The target is single-stranded DNA-binding protein from the Terrabacteria group.

Target sequence: MLNRVVLIGRLTRDPELRYTPNGIAVASFTLAVNRPWLNQQGEREADFIPIVVWRKQAENCANYINKGSLVAVDGRMQVRTYETKEGQRRWVTEVVADSVRFLERRESSEPAQDFGAVGSEVEFSEEDLPF

Starting nanobody, numbered sequentially along the chain: QVQLQESGGGLVQAGGSLRLSCAASGITGRMGKMAWYRQTPGKQRERIAIINAGNIANYVDSVKGRFTISRDDAKNTMYLQMNSLIPEDTAVYYCNLLHVSGGRFQYFWGRGTQVTVSS

The two are predicted to dock like this:
């Protein structure tokens, strides 16, 4: 069975981290993924994709990414259903991440402090920011 | 119990520098992401800098190039180097820590330190 989703986008807010009754970590966030084209007003629209991350990677998301972070998600599309209190069936489509890769590059603004430059897991070669 | 204490605030003339520190006590694991916020009277608290567990920092535009956030995990301490200060930087500065350990997560806040920049 083939089910694969690969996305690059920015978080719309900080990840929400929870634990199941069994102590298993789960994180959720929404990824804004820009469309490759402009609309009739010359504006670039985005798709807002719900992402769910489990276990160790969920805790890593809570520790490493925040609102505005650029990430790559490789995962699977999942559709789940639930009933509202009024008895109505609802469908929720989300991506369950197999991996979340942090693409944010380090801000090079530290000449006055004693600390080293530490890149993200993936970084761009733009280290000459004036400070 | 995790507690955060800011220090290093004070009065400085415009164009000057200050270094804020945030010392965490009661840490039983590793520190997660940490942030500096500031608040002027009558306004909501604003996050101005954040540093993740991988030592990657992000800043709001108003402080980019002037402020540098850093962390020393061996000392459980976060810093904010504030250069080229302007009167608009006058605020109470708060540190914030996300601590994830033992099947739970908690946000912790310091009590704040006053920074006043005179013209």

All structures and effects on binding described here are computed, not measured.

## Variant 1: Gly54Ser

The substitution Gly54Ser adds a small polar side chain to the binder's CDR2 loop. The starting design cannot be placed reliably on the target, so the glycine has no assignable contacts. Computed binding goes up sharply, and this variant becomes the working design. Ser54 rests against the target's Tyr64. It may help both by offering the ring some surface and by restraining a flexible loop.

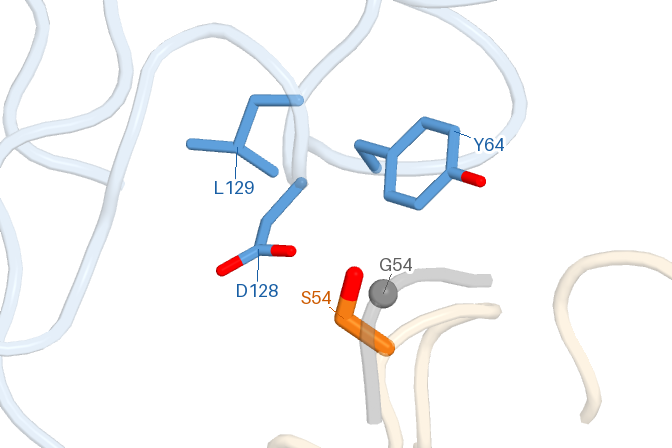
Gly54Ser, with the old residue in gray, the new side chain in orange and target residues Tyr64, Asp128 and Leu129 in blue. Dashes in these pictures mark polar contacts in a single prediction; the description keeps to bonds found in a majority of the models.

## Variant 2: Phe105Trp

In CDR3, Phe105 lies against the target's helical residues Glu59 and Asn63, while its backbone hydrogen-bonds to target Tyr19. Enlarging the ring with Phe105Trp is predicted to strengthen binding, and the substitution is kept. In a shifted pose, tryptophan retains these contacts and also reaches Leu17 on a target strand. Extra nonpolar contact is a plausible source of the gain.

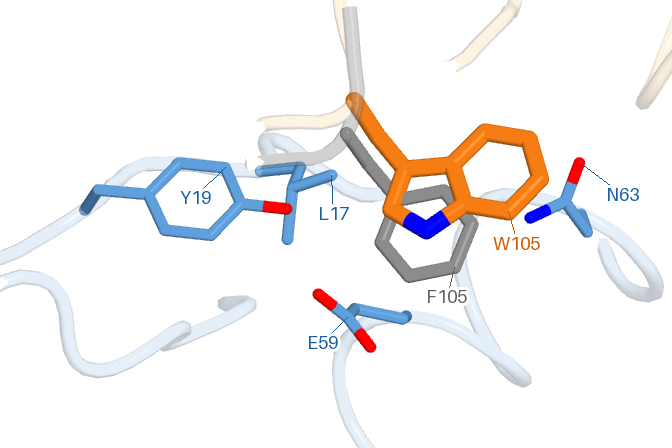
Phe105Trp beside target residues Leu17, Tyr19, Glu59 and Asn63.

## Variant 3: Asn55Ser

Asn55Ser shortens a CDR2 residue that only grazes the target's Arg106. Computed binding is essentially unchanged, so the working design keeps asparagine. The binder repositions and serine finds no lasting partner, suggesting that the original contact contributes little.

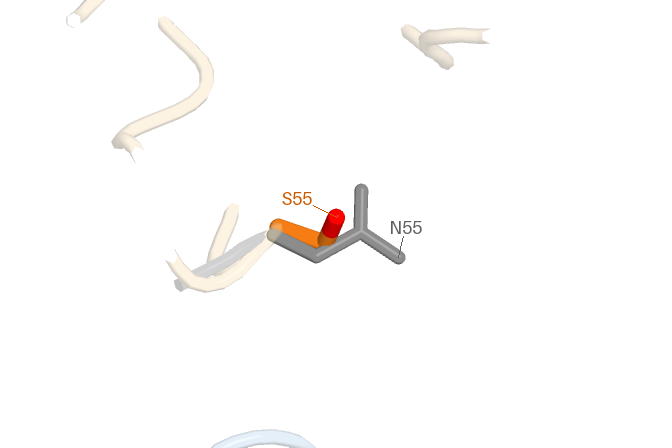
Asn55Ser, with the earlier binder overlaid on the new pose and no target residue near enough to show.

## Variant 4: Ala53Pro

Ala53 in CDR2 touches target Tyr64 and shares a backbone-to-backbone hydrogen bond with target Asn63. Ala53Pro is predicted to boost binding and is carried forward. The pose adjusts, preserving the Tyr64 contact but losing the hydrogen bond. Proline's ring restricts the backbone, which may hold the loop in a shape worth more than that bond.

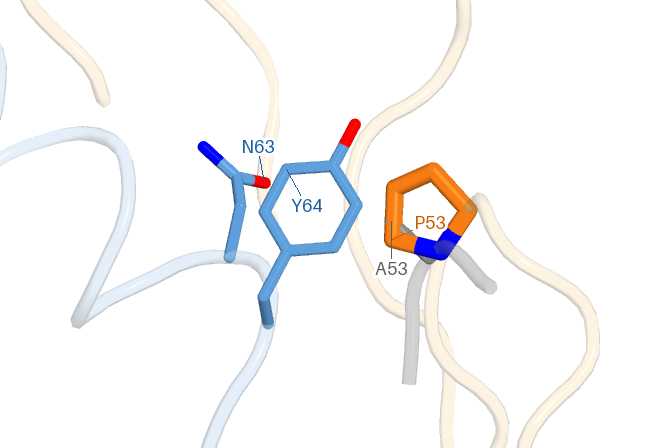
Ala53Pro with target residues Asn63 and Tyr64.

## Variant 5: Ala57Thr

Ala57Thr places a branched, polar side chain at a CDR2 position that has no persistent contact with the target. Computed binding holds about level, and alanine stays. Although the pose moves, threonine is likewise unengaged, which probably explains the indifference.

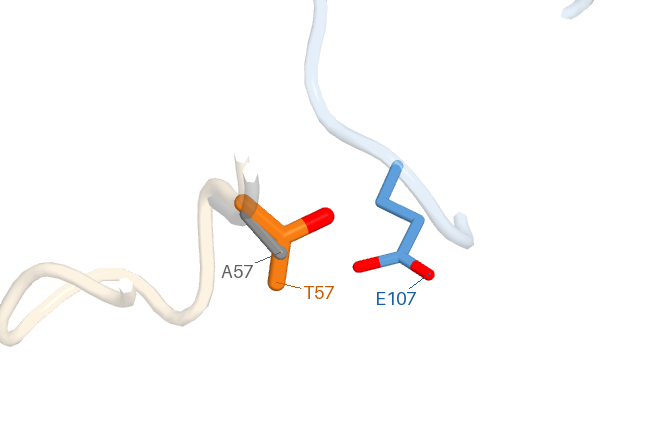
Ala57Thr and target Glu107, with the earlier binder overlaid on the new pose.

## Variant 6: Trp105Gly

In the working design's current pose, Trp105 contacts target Glu59 and Asn63 and bonds to Tyr19 through its backbone. Trp105Gly removes its side chain. Computed binding goes down steeply, and tryptophan is retained. The variant has no dependable placement on the target. Glycine could in principle still make the backbone bond, so lost ring packing and a looser CDR3 are the likely causes.

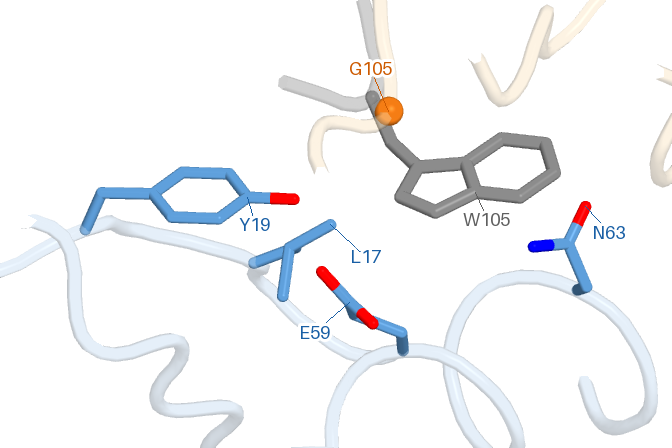
Trp105Gly overlaid on the earlier pose, with target residues Leu17, Tyr19, Glu59 and Asn63.

## Variant 7: Leu98Val

Leu98 of CDR3 sits against Ala62 and Asn63 on the target helix. The shorter side chain of Leu98Val is predicted to weaken binding greatly, and the variant is set aside. Valine only brushes both residues, apparently lacking leucine's reach. The shifted binder gains a hydrogen bond from its Lys33 to the backbone of target Ile65, and its Ile56 meets target Arg106, but these do not compensate.

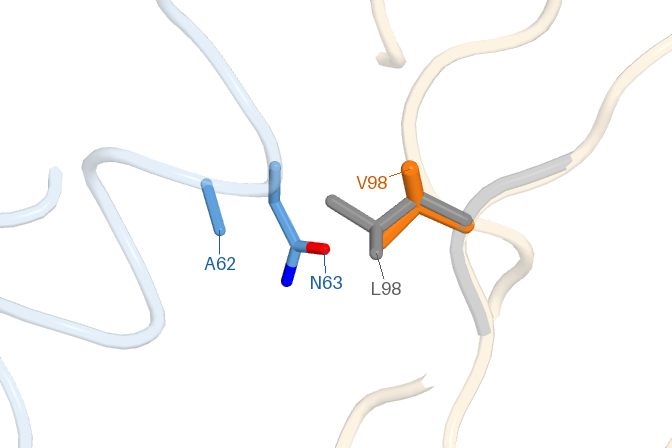
Leu98Val and target residues Ala62 and Asn63, with the earlier binder overlaid on the new pose.

## Variant 8: Gly29Ser and His99Ala

This variant combines Gly29Ser in CDR1 with His99Ala in CDR3, and neither original residue touches the target consistently. Together they are predicted to boost binding, and both enter the working design. The new residues also lack stable contacts, but the pose changes and binder Lys33 gains a hydrogen bond to target Asn66. An indirect effect on loop shape is plausible, though neither substitution can be credited alone.

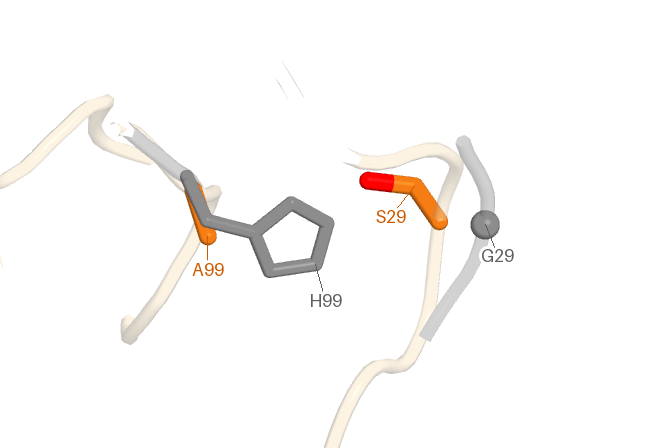
Gly29Ser and His99Ala, with no target residue near enough to show.

## Variant 9: Pro53Ser

Binder Pro53 now leans on both Asn63 and Tyr64 of the target. With Pro53Ser, computed binding goes down, so proline remains. Serine keeps only the Tyr64 contact. The cost may reflect reduced packing, a less constrained backbone, or both.

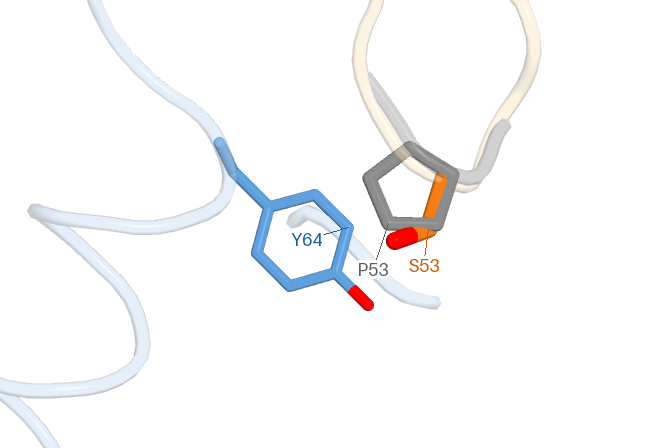
Pro53Ser and target Tyr64, with the earlier binder overlaid on the new pose.

## Variant 10: Trp105Phe

Trp105Phe restores the original ring where tryptophan now touches target Leu17, Glu59 and Asn63 and makes its backbone bond to Tyr19. Predicted binding is about the same, and the working design keeps tryptophan. After a shift in pose, phenylalanine makes all of these contacts, including the one with Leu17 that it previously lacked. Tryptophan's earlier advantage therefore seems to depend on the rest of the binder.

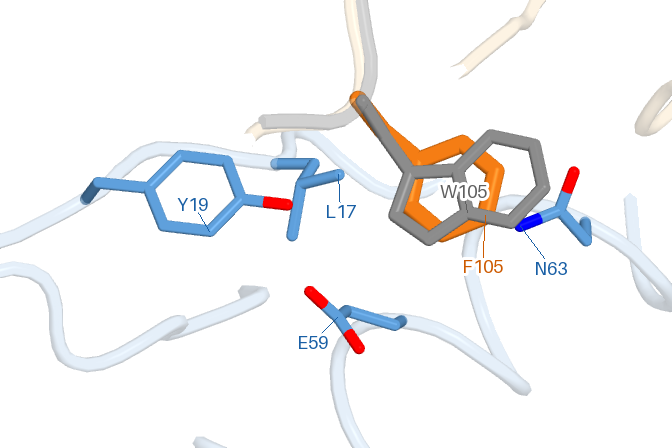
Trp105Phe and target residues Leu17, Tyr19, Glu59 and Asn63, with the earlier binder overlaid on the new pose.

## Variant 11: Ile50Lys and Tyr107Leu

Ile50Lys puts a charge in CDR2 where isoleucine rests on target Asn66, while Tyr107Leu replaces a CDR3 ring that skims target Ala62. The pair is predicted to diminish binding severely, and neither is kept. Lys50 still meets Asn66, Leu107 has no regular contact, and in the altered pose binder Asn52 loses its hydrogen bond to the backbone of target Tyr64. That loss may contribute, as may the cost of partly burying a lysine, but the two substitutions cannot be separated.

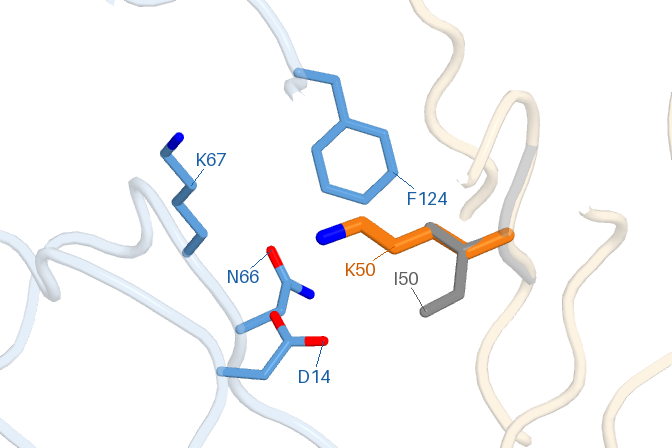
Ile50Lys and target residues Asp14, Asn66, Lys67 and Phe124, with the earlier binder overlaid on the new pose.

## Variant 12: Leu98Ile

Leu98Ile preserves the size of the side chain lying against target Ala62 and Asn63 but moves its branch nearer the backbone. It is predicted to weaken binding, and leucine stays. Isoleucine makes only glancing contact with target Leu17, Ala62 and Asn63. As the pose shifts, binder Lys33 trades its hydrogen bonds to target Asn63 and Asn66 for a backbone-to-backbone bond with Asn63. Binder Trp105 leaves target Leu17, while binder Ile56 reaches target Arg105. Taken with valine, this suggests that early branching fits poorly against the helix.

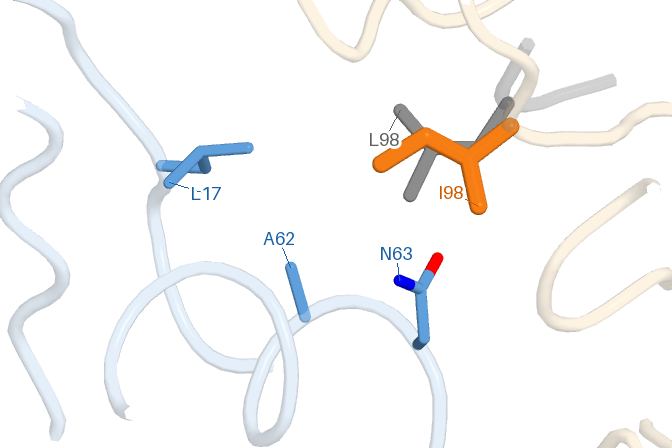
Leu98Ile beside target residues Leu17, Ala62 and Asn63.

## Variant 13: Gly32Lys and Leu98Glu

Gly32Lys alters a CDR1 residue in faint contact with target Asn63, and Leu98Glu replaces the leucine covering Ala62 and Asn63. Computed binding goes down by a wide margin, leaving the working design as it is. No reliable pose emerges, so contacts cannot explain the result. A charge in place of leucine's nonpolar packing is a reasonable suspect, but the bulky lysine could also be responsible.

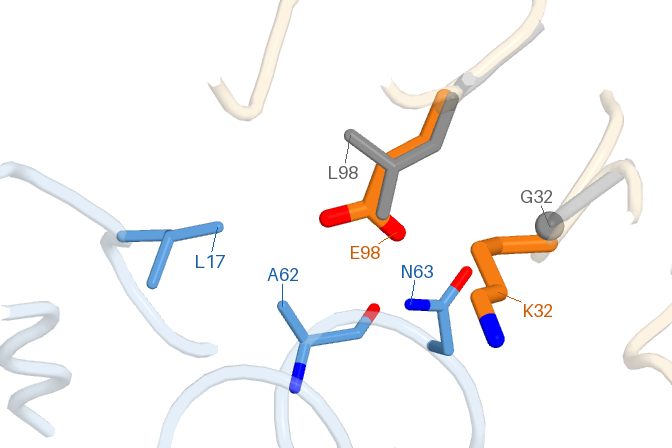
Gly32Lys and Leu98Glu overlaid on the earlier pose, with target residues Leu17, Ala62 and Asn63.

## Variant 14: Asn58Glu and Tyr107Trp

Asn58Glu in CDR2 and Tyr107Trp in CDR3 change residues that lightly touch target Asn66 and Ala62, respectively. Computed binding scarcely moves, and neither is adopted. In the new pose Glu58 brushes target Asn66, Lys67 and Ser69, while Trp107 has no settled partner. Both positions appear peripheral, although opposing effects could cancel.

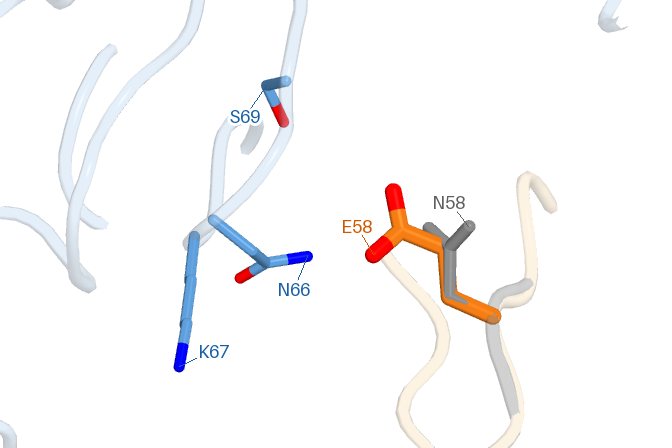
Asn58Glu and target residues Asn66, Lys67 and Ser69, with the earlier binder overlaid on the new pose.

## Variant 15: Pro53Tyr

Pro53Tyr puts a large aromatic residue where proline contacts target Asn63 and Tyr64. The substitution is predicted to diminish binding and is dropped. Tyrosine touches both residues and even restores the backbone-to-backbone bond with Asn63, so the contacts do not account for the decline. Because alanine, serine and tyrosine all trail proline, backbone restraint is the most consistent inference.

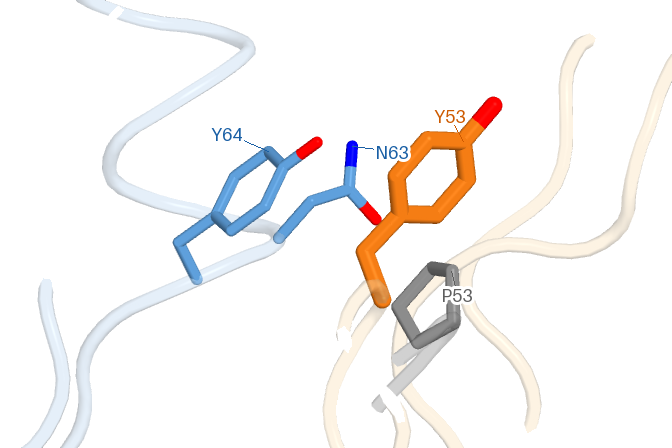
Pro53Tyr with target residues Asn63 and Tyr64.

## The resulting design

The best design overall is variant 8, which carries Gly29Ser, Ala53Pro, Gly54Ser, His99Ala and Phe105Trp. It is predicted to bind far more strongly than the starting nanobody, and its interface is modelled with confidence.

Final sequence: QVQLQESGGGLVQAGGSLRLSCAASGITSRMGKMAWYRQTPGKQRERIAIINPSNIANYVDSVKGRFTISRDDAKNTMYLQMNSLIPEDTAVYYCNLLAVSGGRWQYFWGRGTQVTVSS

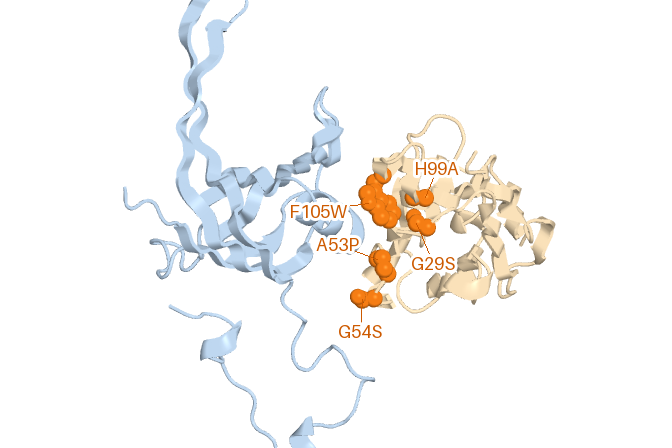
The final complex, with the target in pale blue, the binder in pale orange and side chains that differ from the start as orange spheres.

The predictions favor a binder that covers the target from Ala62 to Asn66. Binder Lys33 hydrogen-bonds to Ala62, Asn63 and Asn66, Asn52 bonds to the Tyr64 backbone, and Ile50, Pro53 and Leu98 supply nonpolar packing. Binder Trp105 links the helix to target Leu17 and Tyr19. Binder Arg104 also lies against Tyr19, and framework Arg47 forms a salt bridge with target Asp14, though neither arginine is varied here.

Among the binder residues compared, the predictions favor proline at 53, serine over glycine at 54, leucine at 98, an aromatic ring at 105, and Ser29 together with Ala99. They disfavor replacing Pro53, stripping the ring from 105, branching close to the backbone at 98, and the charge-introducing pairs Ile50Lys with Tyr107Leu and Gly32Lys with Leu98Glu. Close packing and loop shape appear to count for more than an added hydrogen bond.